# Side-chain swaps in an antibody Fv against a Eubacteriales helix-turn-helix protein

Target sequence: MENKFASRLKILRMSHRMTQDQVANYLGASRQAIANYEHGKRECGIDSLIMLSDLFGVTVDYLVGHSDEKN

Starting Fv: VH: QVQLQQSGPRLVRPSQTLSLTCAISGDSITESLIFWSWIRQSPSRGLEWLGRTRYNDRWRNDYAVSVKSRITVNPDTSRNQFTLQLNSVTPEDTALYYCARGNVLNSAFDIWGQGTLVTVSS VL: QSALTQPASVSGSPGQSITISCTGTSSDVRNLNNVSWYQQHPDKAPKVLLYEVSKRPSGVSSRFSGSKSGNTASLTISGLQAEDQADYHCSSRALYRRLVFGGGTKLTVL

The predicted pose of the binder on its target:
């Protein structure tokens, strides 16, 4: 099963020139949690998905791989 | 050095549209990880965030619930400025209006305009 | 109804330390990791004192410090000086790309 959340989170973070620590602080999570998300080891909760959608200006559907349309 | 310069009328009649302009110097309105906001201040409500515009591959606007039905924030890249439009004003919209630059990562407003006192009365 | 609650006023004497609180009361404020503090002198625009709870911009005195515990962020001013007499505002991110301010706190230096 393809984990588009992990790859899309990493690509979005890097393309916006953000560190894992910056995203972690934004979410109220640890840097290790962001690393786990980006390596596909864990998934974030609904609250964090909404916050990530807000941060990167993309839809939740895009983040979770339900759509390839960012908007 | 980034500066925000405000302009616009200081007296608006009830039911009309309040319009203010914020001109940006020393920075681009399309600067990455930056958003551009309108904030107002009154004795009864203190500081009140009204809305913002942000460029990230496209323009995205966000508005406070209290004014969402009446507000528009319009960016203008050719003039490097952004505007506030607040429709159907009442005396309760009388306030000192600020524009401000904010950071998307931490939501801090690090640069503020000088402020414009707008009175809504007959 | 404010998503952030501050005391209306605080006072202290020169040389003392004071603390101003900012408490999240709305479910739309998920955490206080992005609390900012602003100082506002009469007839002046607000000036950022702290961001991300405790970070100081260049040029802000180390007498200003910030912390958080639970749903409350705190601004502490040590070694109070007459020029610290001002209004102090906290702000935070809220859900759905919104931002909120506290009601403000008037600091009087006696």
């Amino acid at each position: 099963m393809e984990n588009k959340f992990a790859s899309r989170l990493k690509i979005l973070r890097m393309s916006h020139r953000m560190t894992q620590d910056q995203v972690a602080n934004y979410l109220g999570a640890s840097r290790q949690a962001i690393a786990n998300y980006e390596h596909g080891k864990r998934e974030c909760g609904i609250d964090s998905l909404i916050m990530l959608s807000d941060l990167f200006g993309v839809t939740v559907d895009y983040l979770v791989g339900h759509s390839d349309e960012k908007n | 050095q980034v500066q925000l310069q405000q302009s616009g009328p200081r007296l608006v009649r009830p039911s009309q549209t309040l319009s203010l302009t914020c001109a940006i110097s020393g920075d681009s309105i399309t600067e990455s990880l930056i958003f551009w906001s309108w904030i107002r201040q009154s004795p009864s409500r203190g500081l009140e965030w009204l809305g913002r515009t942000r460029y990230n591959d496209r323009w995205r606007n966000d508005y406070a619930v209290s004014v969402k039905s009446r507000i528009t924030v319009n960016p203008d890249t050719s003039r490097n400025q952004f505007t506030l439009q607040l429709n159907s004003v009442t005396p309760e919209d009388t306030a000192l209006y600020y524009c401000a630059r904010g950071n998307v990562l931490n939501s801090a407003f690090d640069i503020w305009g000088q402020g414009t006192l707008v009175t809504v009365s007959s | 109804q404010s998503a952030l609650t501050q005391p209306a006023s605080v006072s202290g004497s020169p040389g003392q330390s004071i603390t101003i609180s900012c408490t999240g009361t709305s479910s739309d404020v998920r955490n206080l990791n992005n609390v900012s503090w602003y100082q506002q002198h009469p007839d002046k625009a607000p000036k950022v004192l702290l961001y991300e709870v405790s970070k100081r911009p260049s040029g802000v005195s180390s007498r200003f410090s910030g912390s958080k515990s639970g749903n409350t962020a705190s601004l502490t001013i040590s070694g109070l000086q007459a020029e610290d007499q001002a209004d102090y505002h906290c702000s935070s991110r809220a859900l759905y790309r919104r931002l909120v301010f506290g009601g403000g706190t008037k600091l009087t230096v006696l």

The target is a helix-turn-helix protein from Eubacteriales. The site is mostly helical, with hydrophobic side chains at target M18, Y26, M51 and L55, polar ones at H16, Q22 and N25, and acids at D47 and D54. Target loops supply M18, R17, G28, G57 and N71.

Binder residues carry HC (heavy chain) or LC (light chain), and unprefixed residues belong to the target. Numbering runs sequentially along each chain. Nothing here is assayed: structures and binding effects are all model predictions. Each design is built on the current lead, initially the starting Fv, and compared with it.

## HC L105F

With HC L105F introduced, predicted affinity for the target falls. The leucine, in CDR-H3, rests against target M18 and Q22. The phenylalanine cannot be placed reliably, so a poor fit for the larger ring is only a guess. The starting Fv remains the current lead.

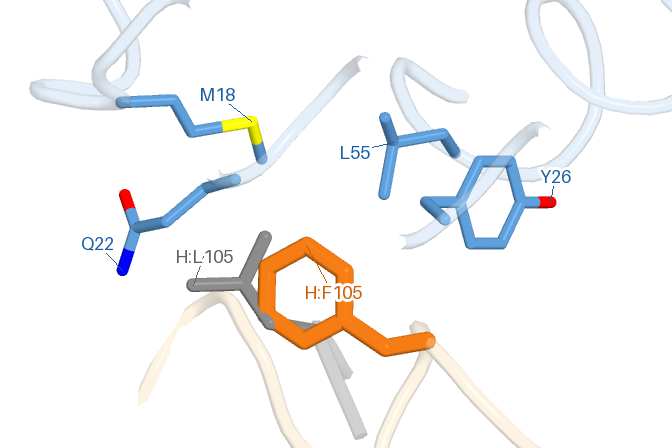
HC L105F, with the old side chain in gray, the new one in orange, and target M18, Q22, Y26 and L55 in blue. Only one of the repeated predictions is pictured each time, with dashes for its possible hydrogen bonds; a bond that most other predictions lack is treated as absent in the text.

## HC N56T

Provided HC N56T is present, the binder's hold is expected to tighten greatly. The CDR-H2 asparagine hydrogen-bonds to target H16 and the F56 backbone, whereas threonine only grazes F56. Elsewhere, HC R54 gains a hydrogen bond to the D54 backbone and HC L105 reaches L55, suggesting that the loops settle better against the target. This design becomes the current lead.

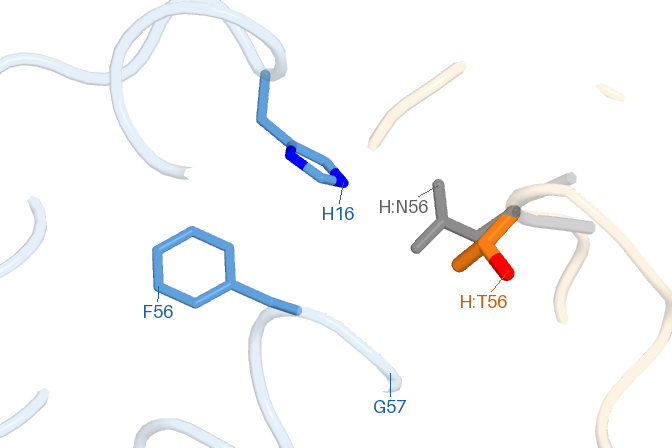
HC N56T beside target H16, F56 and G57.

## LC R93V

Judged against the current lead, LC R93V confers much weaker predicted binding. The CDR-L3 arginine lies against target Y26 and hydrogen-bonds to its backbone, while valine makes no lasting contact. HC L33 also loses H16 and HC L105 loses L55, so the disturbance may spread across the interface. The swap is dropped.

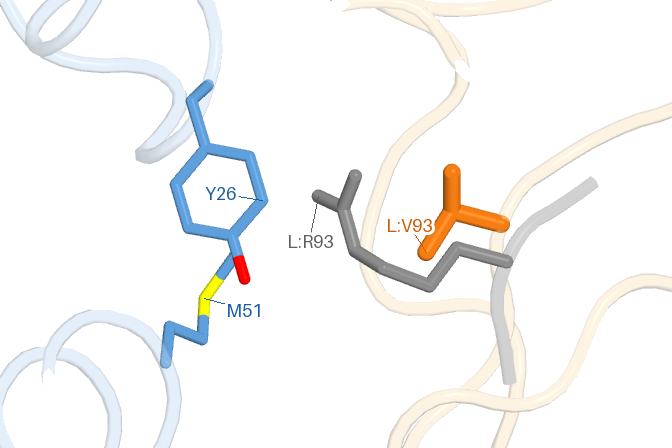
LC R93V with target Y26 and M51.

## HC S32W, HC R60H and HC L105W

The variant with HC S32W, HC R60H and HC L105W, modelled on the target, appears to be a far weaker binder. In the current lead, HC S32 in CDR-H1 brushes R17, HC R60 in CDR-H2 hydrogen-bonds to N71 and the G57 backbone, and HC L105 sits against M18, Q22 and L55. None of the replacements has a dependable modelled position, so the cause is unresolved. None is kept.

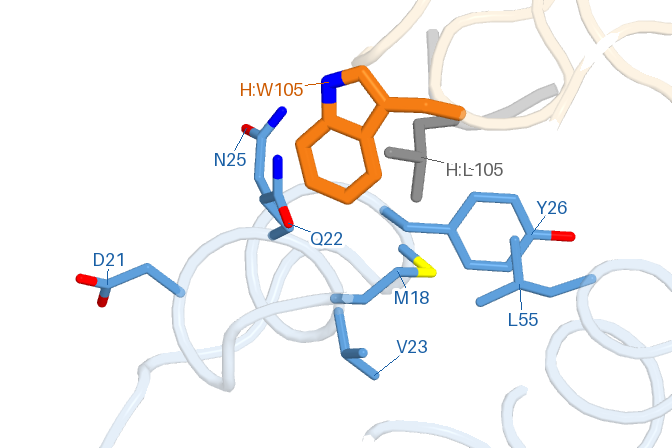
HC L105W among target M18, Q22, N25, Y26 and L55.

## HC S32D

If you make HC S32D, predicted binding goes up. Serine scarcely reaches target R17, but aspartate lies against H16 and hydrogen-bonds to it. A carboxylate is a good acceptor for a histidine NH, which plausibly explains the gain. The swap joins HC N56T in the current lead.

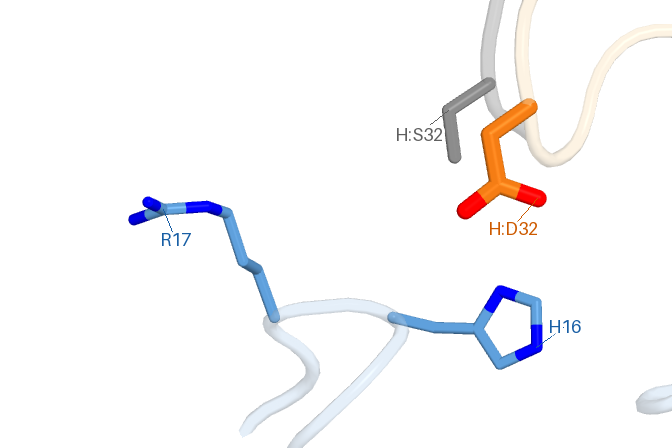
HC S32D beside target H16 and R17.

## LC R93L

The LC R93L form is predicted to grip the target about as tightly as the current lead. Like valine, leucine gives up the arginine's contacts with target Y26 and finds no stable replacement. Losing those contacts therefore seems insufficient to explain the valine result. Arginine stays.

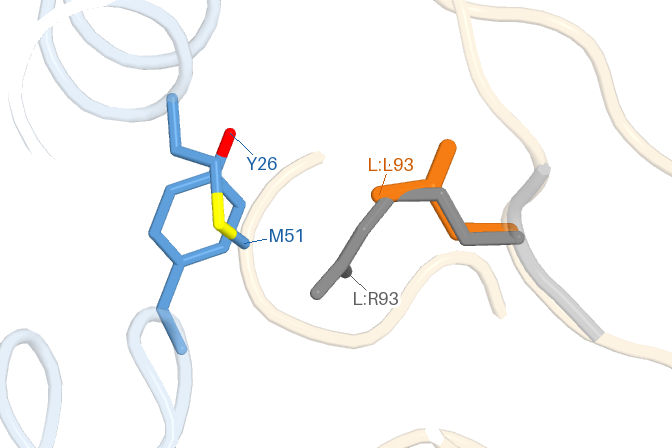
LC R93L with target Y26 and M51.

## HC L105S, LC E52Y and LC R97Y

With HC L105S, LC E52Y and LC R97Y introduced, computed affinity falls. Serine only skims M18 and L55, where leucine packs. LC Y52 in CDR-L2 makes fuller contact with N25, and LC Y97 in CDR-L3 lies on I50 and D54 without the arginine's salt bridge.

HC R52 gains a salt bridge to D54, but HC D62 brings a like charge near that acid. LC N34 bonds to the Y26 backbone as LC R93 leaves Y26. Lost packing and charge repulsion may both contribute, and the set is discarded.

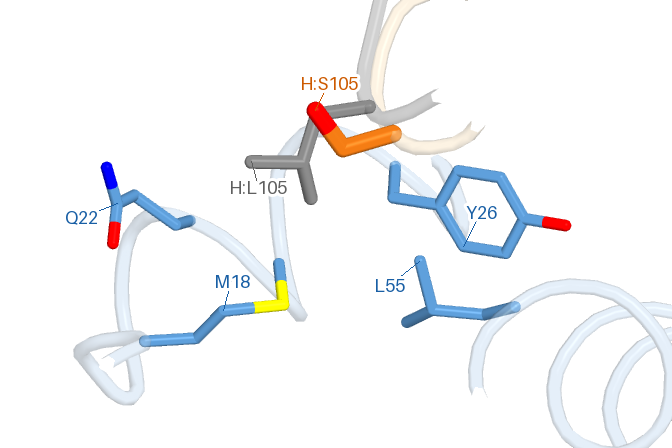
HC L105S with target M18, Q22, Y26 and L55.

## HC L33H

With HC L33H present, the modelled hold loosens sharply. The CDR-H1 leucine contacts target H16 and M18. Histidine keeps M18 and trades the H16 packing for a hydrogen bond to its backbone, while HC D32 loses H16 and HC L105 loses L55. The new bond apparently does not repay these combined losses, and the current lead stands.

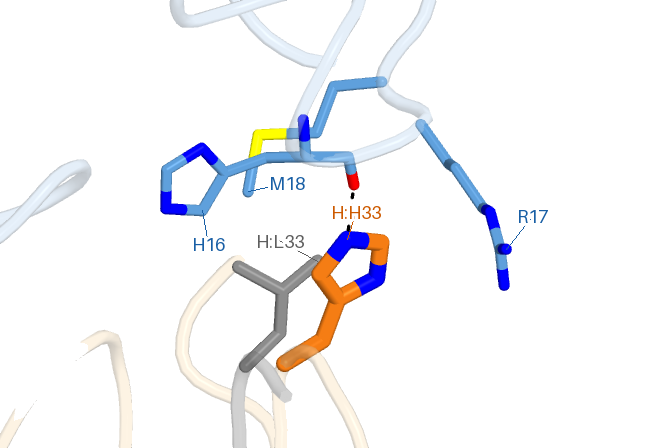
HC L33H beside target H16, R17 and M18.

## HC D32S, HC L33M and HC D57N

Against the current lead, HC D32S, HC L33M and HC D57N together diminish predicted binding. Methionine retains H16 and M18 and adds L55. However, HC S32 lacks the aspartate's hydrogen bond to H16, and HC N57 in CDR-H2 lacks the one to N71. These polar losses may outweigh the added packing. Nothing is carried forward.

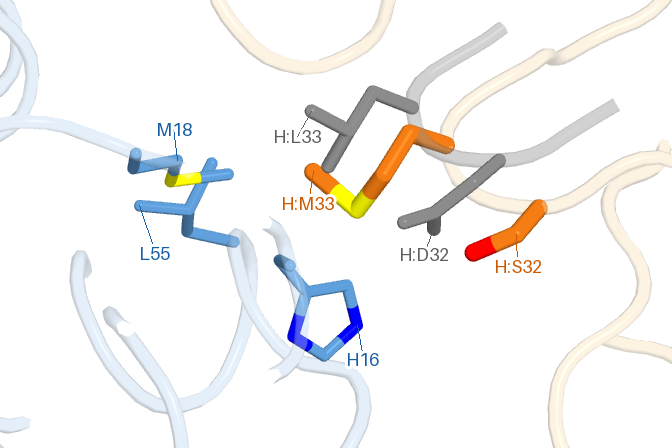
HC L33M and HC D32S with target H16, M18 and L55.

## HC L33N, LC N34L and LC E52T

Modelled in the complex, the variant with HC L33N, LC N34L and LC E52T looks like a stronger binder. LC L34 in CDR-L1 settles against Y26, where asparagine has no persistent contact. HC N33 exchanges packing on H16 and M18 for a hydrogen bond to the H16 backbone, and LC T52, like the glutamate, hardly meets N25.

LC R93 gives up the Y26 backbone, gaining M51 and a salt bridge to D54, while HC D32 lets go of H16. Leucine on an aromatic ring and the new charge pair are plausible benefits, though no swap is tested alone. All three enter the current lead.

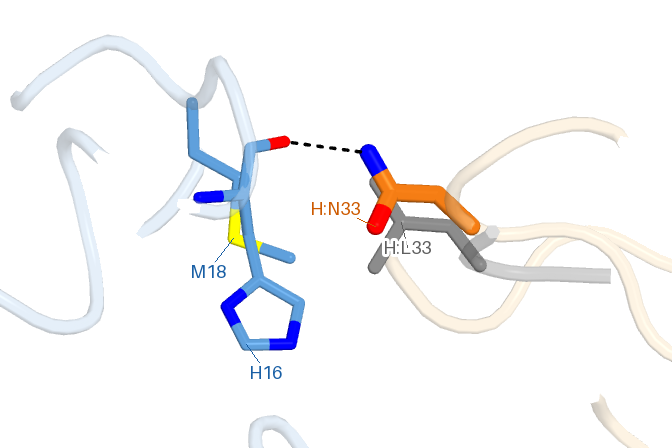
HC L33N beside target H16 and M18.

## LC R93W

If you make LC R93W, computed binding goes down. Tryptophan touches target D54 but cannot pair with its charge, and the arginine's M51 contact disappears. A new hydrogen bond from LC N33 to the N25 backbone seems too little to compensate, and arginine is retained.

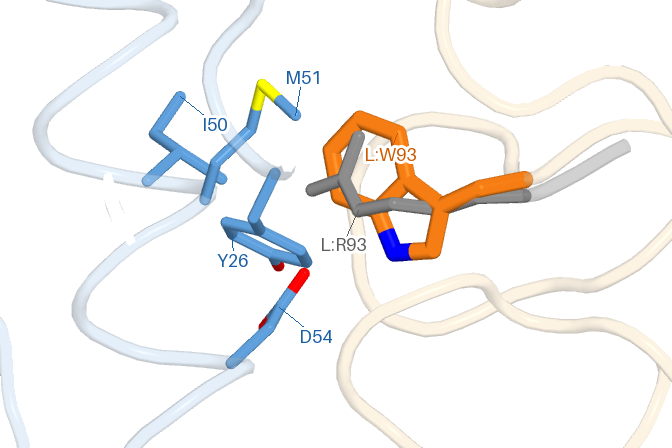
LC R93W among target Y26, I50, M51 and D54.

## LC R93K

The LC R93K form grips about as tightly in the model. Lysine leaves target M51 for Y26 and D54 and preserves the salt bridge, suggesting that charge is useful here in this background. HC N33 gains M18 and HC R58 bonds to N71, while HC R54 loses the D54 backbone. The current lead is unchanged.

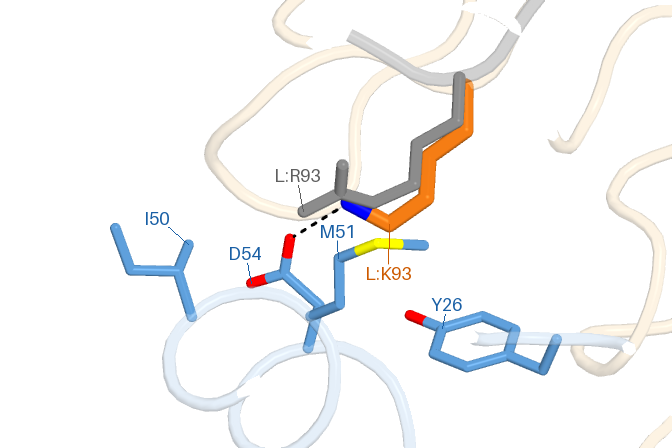
LC R93K among target Y26, I50, M51 and D54.

## HC N103I, LC N33Y and LC L34N

Once HC N103I, LC N33Y and LC L34N are introduced, predicted affinity drops steeply. HC position 103 in CDR-H3 has no lasting contact either way. LC Y33 rests on L27 and G28, and LC N34 replaces packing on Y26 with a backbone hydrogen bond. HC D32 regains H16 and LC R93 contacts Y26. Losing the leucine may outweigh these gains, but the other swaps could also be responsible. The set is dropped.

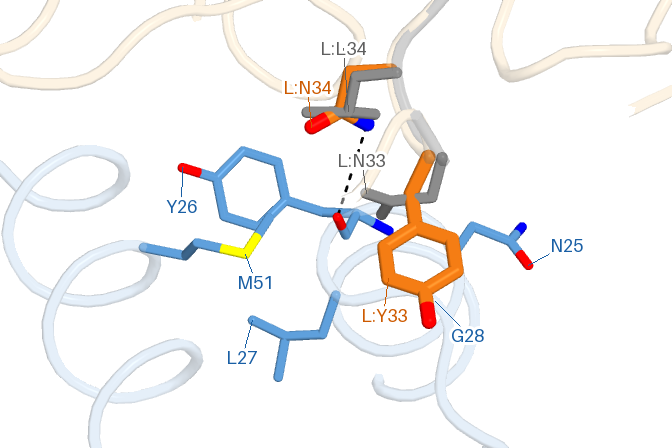
LC N33Y and LC L34N with target N25, Y26, L27, G28 and M51.

## HC S107G, LC L34N and LC R97G

Provided HC S107G, LC L34N and LC R97G are present, the hold is expected to loosen greatly. LC N34 only brushes N25 and Y26. Target D54 loses its salt bridges to LC R97 and LC R93, accepting backbone hydrogen bonds from LC G97 and LC Y96 instead, probably a poor exchange. HC position 107 stays clear of steady contact, though glycine could make CDR-H3 floppier. The current lead stays.

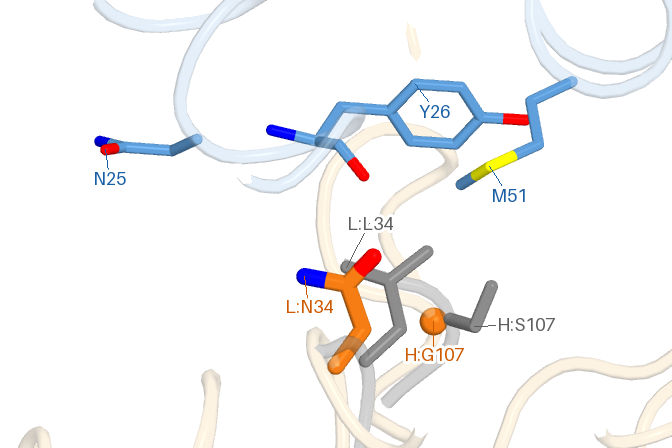
LC L34N and HC S107G with target N25, Y26 and M51.

## HC L105E

Compared with the current lead, HC L105E gives much poorer predicted binding. Glutamate keeps target Q22 and hydrogen-bonds to N25, but abandons M18 and L55. A charged group is presumably ill suited to that hydrophobic pair, and the swap is rejected.

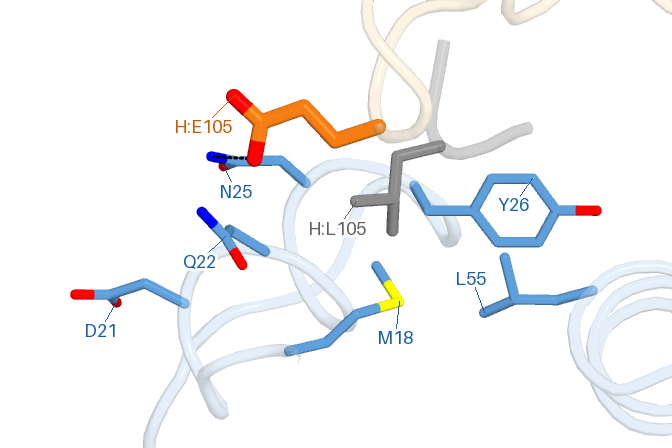
HC L105E among target M18, Q22, N25 and L55.

## LC R30K

The LC R30K variant, modelled on the target, seems little different as a binder. The CDR-L1 arginine forms a salt bridge with target D47, which lysine hardly reaches, and LC N33 gains a bond to the N25 backbone. Either the bridge matters little or the new bond offsets it. Arginine stays.

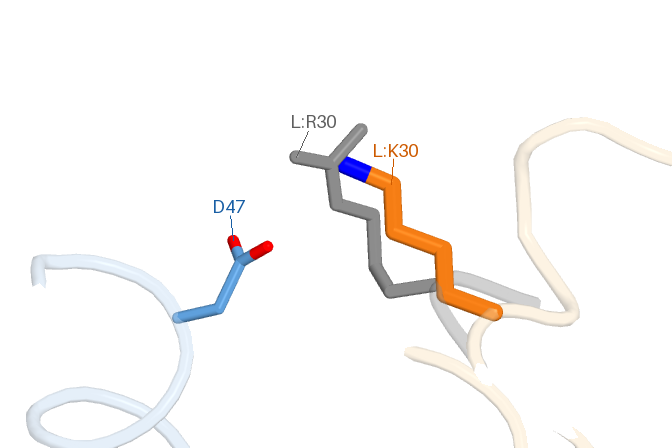
LC R30K beside target D47.

## HC L105S

If you make HC L105S alone, predicted binding goes far down. Serine merely grazes target M18, Y26 and L55, and LC R97 loses its salt bridge to D54. A small polar side chain apparently cannot replace the leucine's packing, so leucine remains.

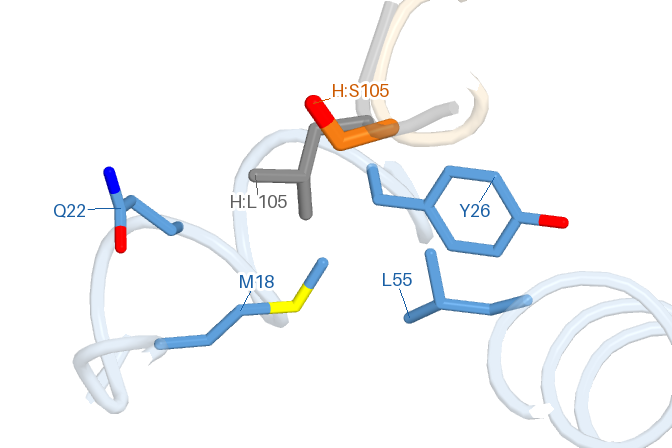
HC L105S beside target M18, Q22, Y26 and L55.

## HC V104W

The HC V104W form is predicted to grip far less tightly. Tryptophan keeps this CDR-H3 valine's contact with target L55 and adds a hydrogen bond to its backbone. However, HC R54 loses its bonds to the D54 and L55 backbone, and HC R60 stops packing against G57. The bulky ring may displace CDR-H2, and it is not adopted.

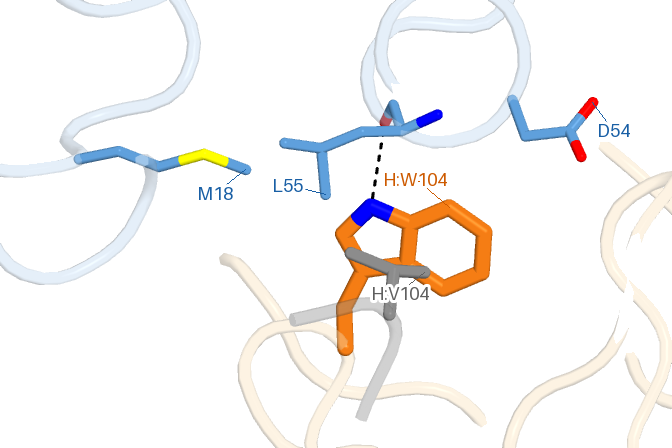
HC V104W with target M18, D54 and L55.

## The resulting Fv

The best design carries HC S32D, HC L33N, HC N56T, LC N34L and LC E52T. It is predicted to bind far better than the starting Fv, with a confidently modelled interface.

Final Fv: VH: QVQLQQSGPRLVRPSQTLSLTCAISGDSITEDNIFWSWIRQSPSRGLEWLGRTRYTDRWRNDYAVSVKSRITVNPDTSRNQFTLQLNSVTPEDTALYYCARGNVLNSAFDIWGQGTLVTVSS VL: QSALTQPASVSGSPGQSITISCTGTSSDVRNLNLVSWYQQHPDKAPKVLLYTVSKRPSGVSSRFSGSKSGNTASLTISGLQAEDQADYHCSSRALYRRLVFGGGTKLTVL

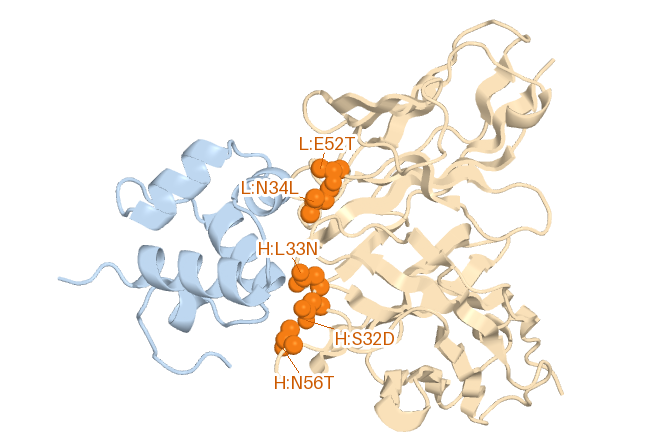
The whole final complex, with the target pale blue, the binder pale orange and side chains that differ from the start as orange spheres.

## What this target wants

The predictions favor medium-sized aliphatic side chains on the hydrophobic surface: HC L105 against M18, Q22 and L55, HC V104 against L55, and probably LC L34 against Y26, although that leucine is only tested alongside other swaps.

They also favor positive charge near target D54, from LC R97 and from arginine or lysine at LC position 93. The bridge from LC R30 to D47 looks less important.

Among polar positions, the preferred arrangement has threonine at HC position 56, HC R54 bonded to the D54 and L55 backbone, and HC R60 bonded to G57 and N71. HC D32 ends up paired with R17, while HC N33 bonds to the H16 backbone.

The predictions argue against phenylalanine, glutamate or serine at HC position 105, tryptophan at HC position 104, histidine at HC position 33, and valine or tryptophan at LC position 93. They also caution against buying a new hydrogen bond at the cost of the HC L105 packing or the CDR-H2 hold on the target backbone.